Nanobody substitutions against FdhD from Thermus thermophilus's relative Thermus scotoductus

The nanobody covers a largely hydrophobic patch of β-strands, rimmed by loops and the target's C-terminal tail. The target is FdhD, a formate dehydrogenase accessory sulfurtransferase. All structures and binding effects here are computed, and none has been measured.

Target: MAGGRRGGGRGPTRGIHGAALFDLSGQLLYLNEDIGRHNAVDRLAGYMLLEGVRPPVLLAVTGRVSQEMAAKAIGTGAVLLASRTGATAPAVSLAQRYGLALAAYVRPTGYRLYAPGGMPVPEGVLRP

Starting nanobody: QVQLVESGGGSVQAGGSLRLSCAASGYTVSDRIMGWFRQAPGKEREGVAALYGLIGFAYYADSVKGRFTVSLDNAKNTVYLQMNSLKPEDTALYYCAAPRSREVIGPSESAMDYWGQGTQVTVSA

The two are predicted to dock like this:
Amino acid sequence: MAGGRRGGGRGPTRGIHGAALFDLSGQLLYLNEDIGRHNAVDRLAGYMLLEGVRPPVLLAVTGRVSQEMAAKAIGTGAVLLASRTGATAPAVSLAQRYGLALAAYVRPTGYRLYAPGGMPVPEGVLRP
Amino acid sequence: QVQLVESGGGSVQAGGSLRLSCAASGYTVSDRIMGWFRQAPGKEREGVAALYGLIGFAYYADSVKGRFTVSLDNAKNTVYLQMNSLKPEDTALYYCAAPRSREVIGPSESAMDYWGQGTQVTVSA
């Protein structure tokens, strides 16, 4: 595997990351795919700046939440960061410290809440 | 050629249940956005539920939270809307819809490129 990363294939989600921006009602504002999980999130922040979207917002990602990813979410003013996969211990600690709700292993049927956040997650946004 | 075909509509009394199906062809539903919309006579079409398959997220309008559940069967390439505790206000033509692009901007309805013909749900008091 060149560089230890699979190339930009269009097979089932392997090697492709998604990131999505929602308003508090859970309505999708912007969703994109990128081979770089940080780029996918950076595009959400860019969309907010270009379109004048103000926090609070909800973010969702496919990739594992590192400390850096949690910091990006905090920087956007997100009240929730939800991931299809897991989160690292440093990411959870950062989310707890800064009041970011952090949910992992998110699916339509449930999720694991690692940090409750400083604000209530809007009713119906995540369904256990 | 993409086709979305809704089925499972019908007439029920208030408090009853129905399950709608959206069978897709020419479009793989896994890891995609799939939306459910409805339009009552004389009203604008409104979003009811959505499945954001890539990120594992589901959305429900306030009017249906706790009563409706969206789900997916990858083997059948089909999305479902389970509707419980139906009310007369749920009477509408129900559509499933999906975007062509994997980069989606704006409100969910405006992002939808493929639409089914709809299935009628009628809930009597």

Numbering is sequential along each chain and follows no antibody scheme. Residues belong to the nanobody unless marked as the target's. Each variant is built on and compared with the template, the best design so far.

1. A58 in CDR2 grazes target P108, G124 and V125. What does A58→T do? Prediction: The variant ranks worse and is dropped. It has no reliable pose, so contacts cannot explain why.

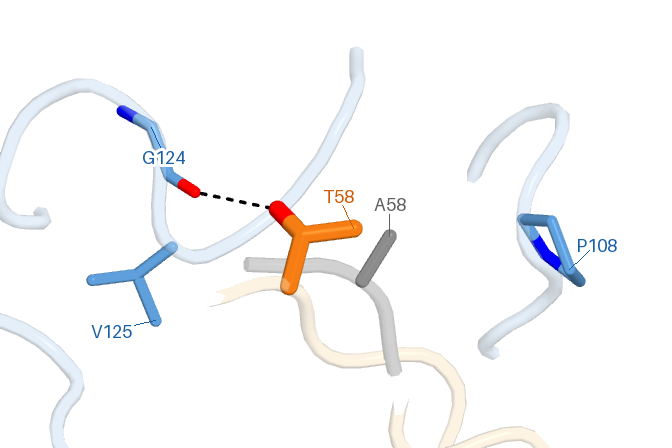
A58→T near target P108, G124 and V125, with the old side chain gray, the new one orange and target residues blue. Each close-up shows one of several predicted models, with close polar atoms joined by dashes; the text counts only contacts that most of the models share.

2. P107 in CDR3 lies lightly against target L28. How does P107→N fare? Prediction: It ranks better and becomes the template. Asparagine packs against target L28 and hydrogen-bonds to target Q27, probably helped by polar groups that proline lacks.

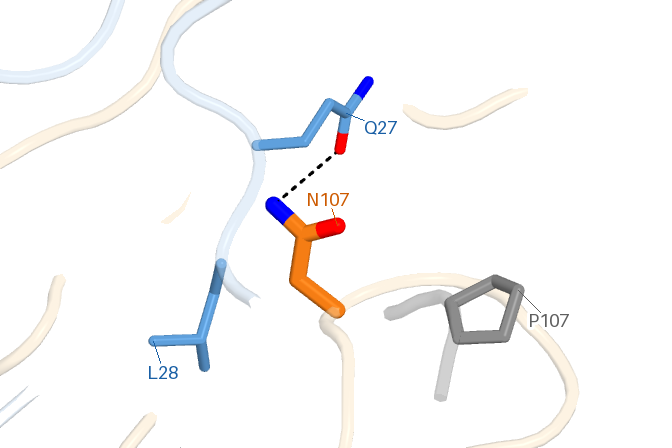
P107→N beside target Q27 and L28, with the old binder laid onto the new pose.

3. I33 in CDR1 contacts target L31, while F57 in CDR2 sits among target F22, A60, A82, V106, V125 and L126. What follows from I33→F with F57→K? Prediction: The pair is strongly disfavored by the calculation and discarded. No dependable pose emerges. A charge in that hydrophobic pocket is plausibly costly, though either substitution could be responsible.

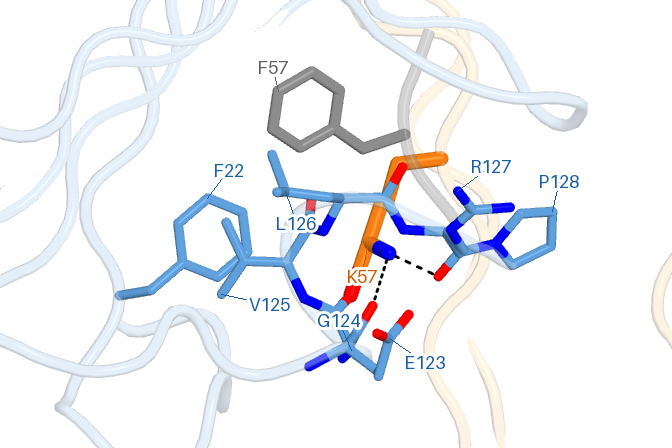
F57→K near target F22, V125 and L126.

4. In CDR2, G56 skims target R84 and V106 to P108, and Y59 packs against and hydrogen-bonds to target Q27. How do G56→S and Y59→R compare? Prediction: Predicted affinity is lower, so neither is kept. S56 meets target R84, and R59 bonds to the backbone of target G26 and G124. Target R84 gains a salt bridge with D31 but loses its bond to G53's backbone, which may outweigh the gains.

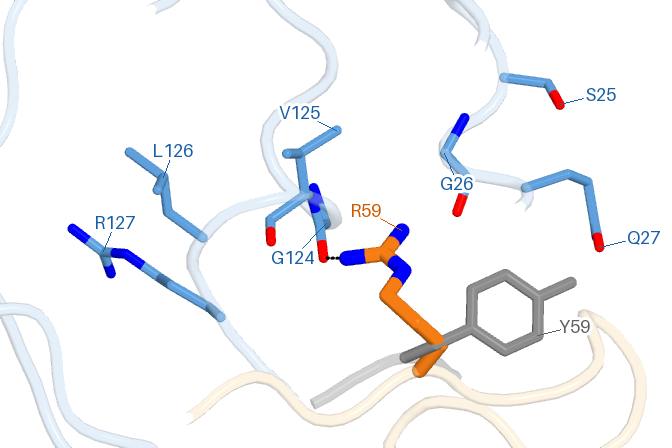
Y59→R near target G26, Q27, G124 and V125.

5. I55 in CDR2 rests on target F22 and A60. What is the effect of I55→V? Prediction: This is a better predicted binder and the new template. Valine keeps those contacts and adds target A20 and V61, suggesting that the shorter side chain settles more closely onto the strands.

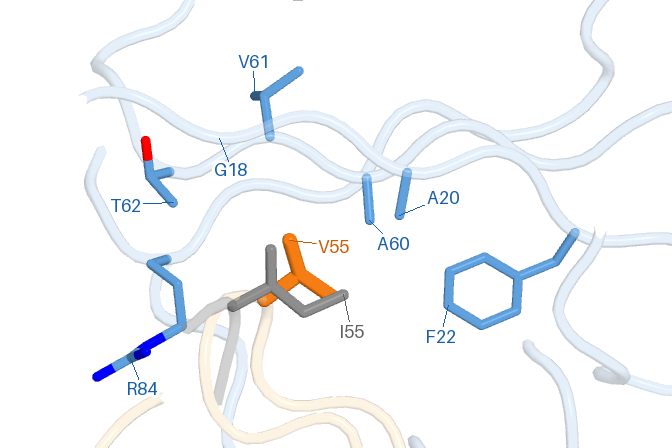
I55→V among target A20, F22, A60 and V61.

6. Y52 in CDR2 lies against target F22 and L28, while A111 in CDR3 makes no lasting contact. What comes of Y52→F with A111→T? Prediction: The calculation favors the pair, and both carry forward. F52 keeps the same partners, and T111 stays off the interface. L54 now reaches target L31, F57 reaches target L58, and A58 forms a backbone hydrogen bond with target V125. Removing a hydroxyl may suit this nonpolar spot, but the variant does not separate the substitutions.

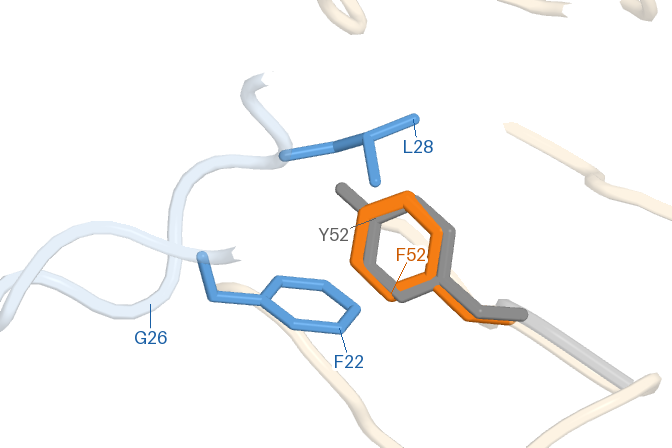
Y52→F beside target F22 and L28.

7. I33 brushes target L28 and L31, and G56 is in light contact with target R84, V106 to P108 and V125. What about I33→Y with G56→I? Prediction: The variant ranks far worse and is set aside. Y33 packs against target L28 and I56 against target P108, but F52 shifts off target L28 and G53 loses its bond to target R84. The added bulk may displace CDR2.

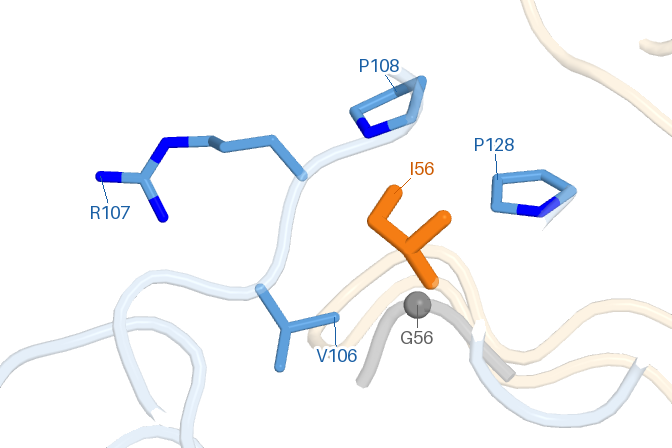
G56→I near target V106, R107 and P108.

8. G53 in CDR2 and G106 in CDR3 make backbone hydrogen bonds to target R84 and L29, respectively. How does G53→P with G106→K rank? Prediction: Far worse, and the template stands. Both bonds survive, and E103 gains a salt bridge with target R43. However, L54, F57 and A58 lose the contacts gained in variant 6, hinting that CDR2 sits less well.

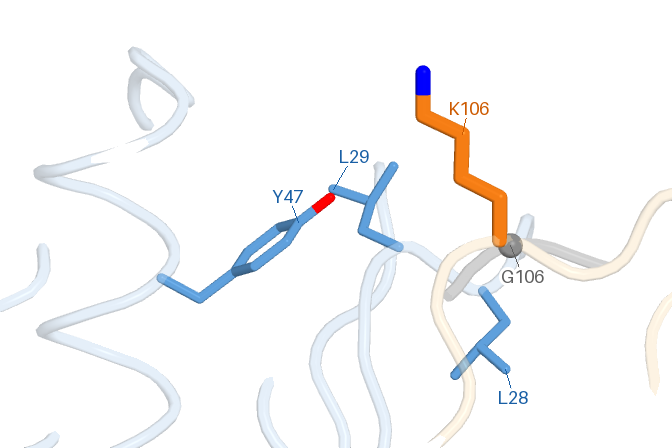
G106→K near target L28, L29 and Y47.

9. G106 pairs its backbone with that of target L29. What does G106→K do alone? Prediction: Predicted affinity is much lower, and lysine is rejected. The pose is uncertain. The loop may need glycine's small size or backbone freedom, and this substitution could account for variant 8 without any effect from proline.

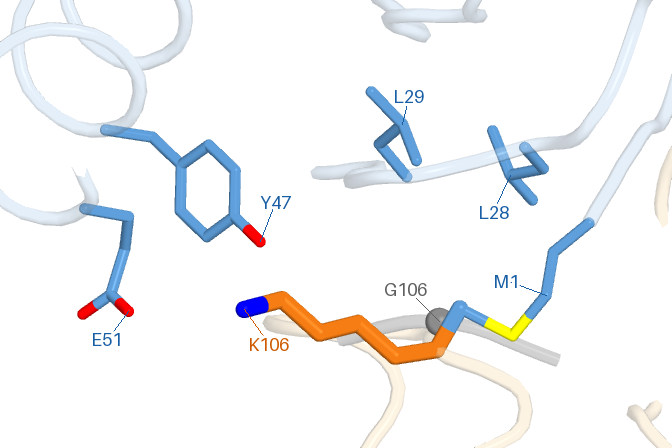
G106→K near target L28, L29, Y47 and E51.

10. A58 now pairs its backbone with that of target V125, and I105 in CDR3 contacts target Y30 and Y47. What happens with A58→T and I105→F? Prediction: Together they are predicted to be helpful and join the template. T58 keeps the pairing and adds hydrogen bonds to the backbone of target G124 and V125. F105 lies against both tyrosines, though G106 loses its bond to target L29. Since A58→T ranked worse in variant 1, the gain may come from the aromatic ring or from threonine meeting a tail that is now paired.

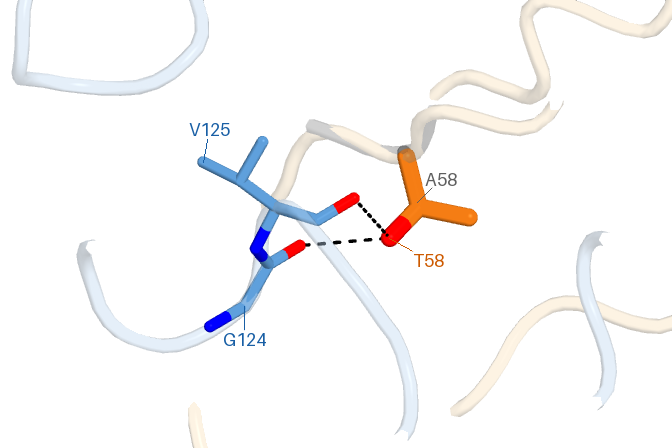
A58→T beside target G124 and V125.

11. In CDR3, R102 forms a salt bridge with target E33, and E103 hydrogen-bonds to target Y30. How do R102→K and E103→I fare? Prediction: The result is a much poorer predicted binder, which is not kept. No trustworthy pose is found. Lysine retains the charge but not arginine's geometry, and isoleucine's side chain cannot hydrogen-bond, so either could matter.

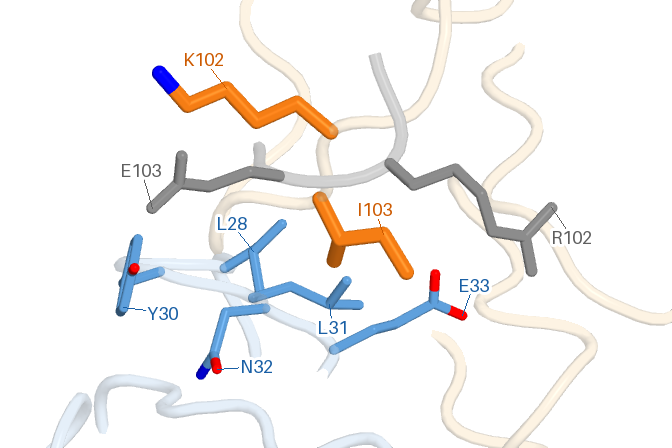
R102→K and E103→I near target Y30 and E33, with the variant laid onto the earlier design's pose.

12. R102 both packs against target E33 and pairs with its charge. What does R102→L do? Prediction: It is predicted to be very harmful, and arginine stays. The model cannot place the nanobody with confidence. Leucine cannot form the salt bridge, which is the likely cost.

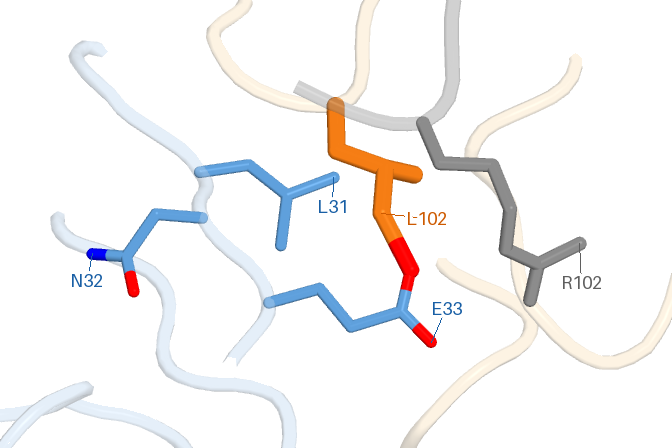
R102→L near target L31, N32 and E33.

13. T58 bonds to the backbone of target G124 and V125, while G106 grazes target L28 and L29. What follows from T58→G with G106→K? Prediction: The pair ranks far worse and is dropped. There is no reliable pose. Glycine removes threonine's hydroxyl, but G106→K was already strongly disfavored alone, so little can be concluded about position 58.

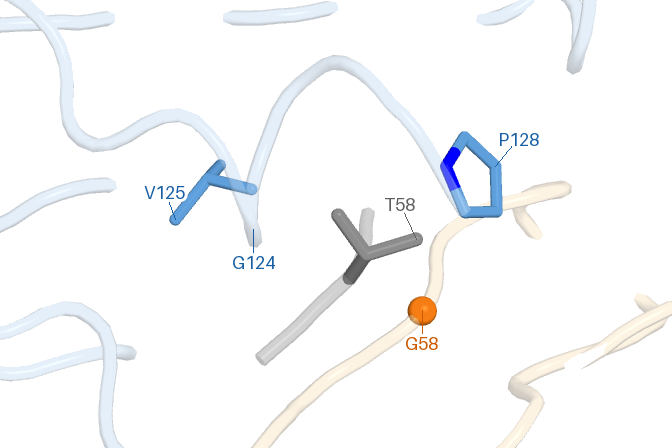
T58→G near target G124, V125 and P128.

14. F52 rests on target F22 and L28. What is the effect of the reversion F52→Y? Prediction: Predicted affinity is lower, so phenylalanine remains. Tyrosine has the same partners, and G106 regains its bond to target L29, but N107 loses a bond it had been making to the backbone of target L28. The hydroxyl seems ill-suited here, which supports a role for Y52→F in variant 6.

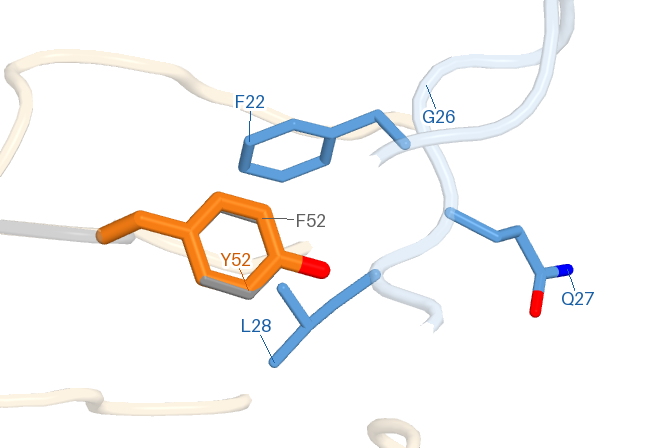
F52→Y beside target F22 and L28.

15. L54 in CDR2 contacts target L31, E33 and T62, and its backbone bonds to target R84. F105 lies against target Y30 and Y47. What about L54→Y with F105→Y? Prediction: The calculation strongly disfavors the pair, and neither is retained. Y105 keeps its partners. Y54 reaches target G18 but loses target E33 and R84, while V55 leaves target A20 and F22, and L51 leaves target P108. The larger ring at 54 may lift CDR2, though it is not tested alone.

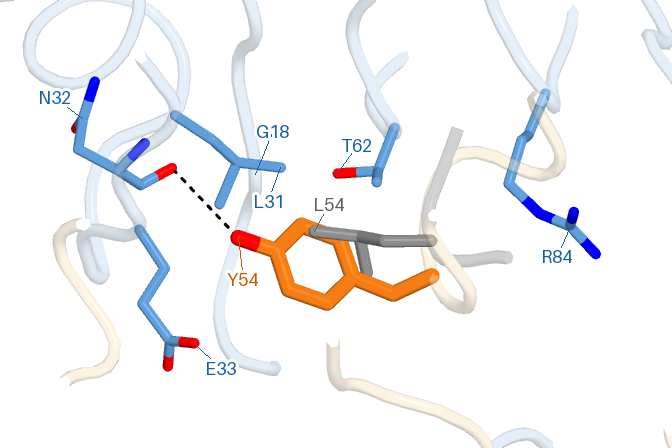
L54→Y among target G18, L31, E33, T62 and R84.

16. R102 still pairs with target E33. How does R102→Y compare? Prediction: This is a far poorer predicted binder, and the template is unchanged. Its pose is unresolved. Tyrosine can donate a hydrogen bond but presumably cannot replace a charged partner for the glutamate.

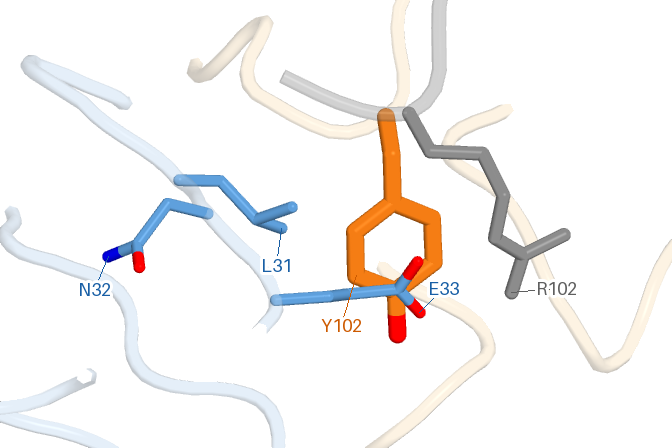
R102→Y near target L31, N32 and E33, with the variant laid onto the earlier design's pose.

17. I33 makes only light contact with target L28 and L31. What does I33→W do? Prediction: Tryptophan ranks far worse and is discarded. No credible pose results. There may be too little room for a ring, consistent with variants 3 and 7.

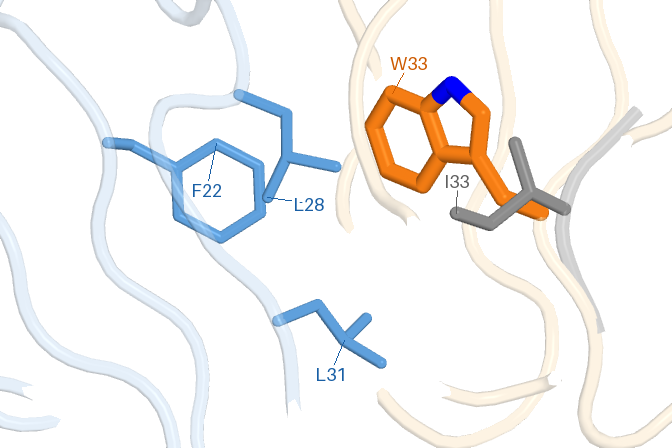
I33→W near target F22, L28 and L31, with the variant laid onto the earlier design's pose.

18. L54 sits against target L31, E33 and T62 and bonds to target R84, while G106 skims target L28 and L29. What comes of L54→F with G106→R? Prediction: The pair is predicted to be very harmful and is not adopted. The pose is again uncertain. Both substitutions add bulk where other large residues featured in poorly ranked variants, so either may be the cause.

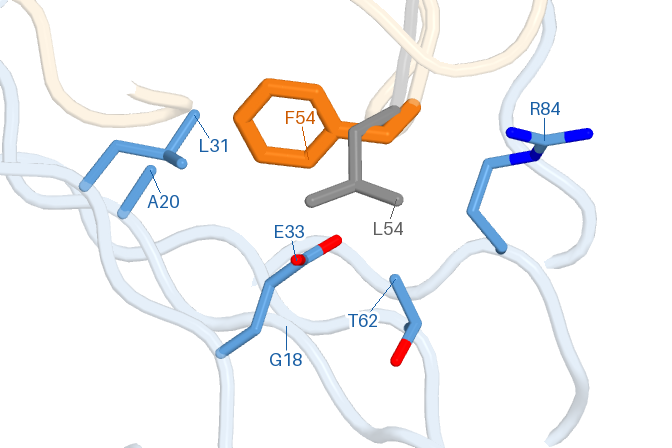
L54→F near target L31, E33, T62 and R84.

The best design overall is variant 10, which ranks far better than the start and has a confidently modelled interface. It carries Y52→F, I55→V, A58→T, I105→F, P107→N and A111→T.

Final nanobody: QVQLVESGGGSVQAGGSLRLSCAASGYTVSDRIMGWFRQAPGKEREGVAALFGLVGFTYYADSVKGRFTVSLDNAKNTVYLQMNSLKPEDTALYYCAAPRSREVFGNSESTMDYWGQGTQVTVSA

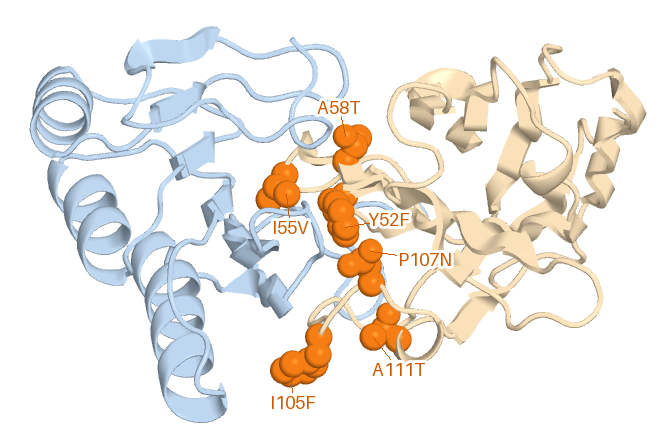
The final complex, with the target pale blue, the binder pale orange and the side chains that differ from the start as orange spheres.

For this target, the predictions favor a closely fitted hydrophobic CDR2: phenylalanine at 52 against target F22 and L28, leucine at 54, compact valine at 55, and phenylalanine at 57 in the pocket beside target V125 and L126. Around this core, the best design bonds to target R84 through the backbone at 53 and 54, to the target's tail through T58, and to target Q27 through Y59.

In CDR3, the predictions favor arginine at 102 for target E33 and asparagine at 107 beside target L28. The best design also places E103 at target Y30, pairs V104's backbone with target L31, and lays F105 against target Y30 and Y47.

Single substitutions argue against tryptophan at 33, a ring hydroxyl at 52, uncharged residues at 102 and lysine at 106. Paired substitutions suggest, less firmly, avoiding rings at 54, replacements for glycine at 56 and a charge at 57.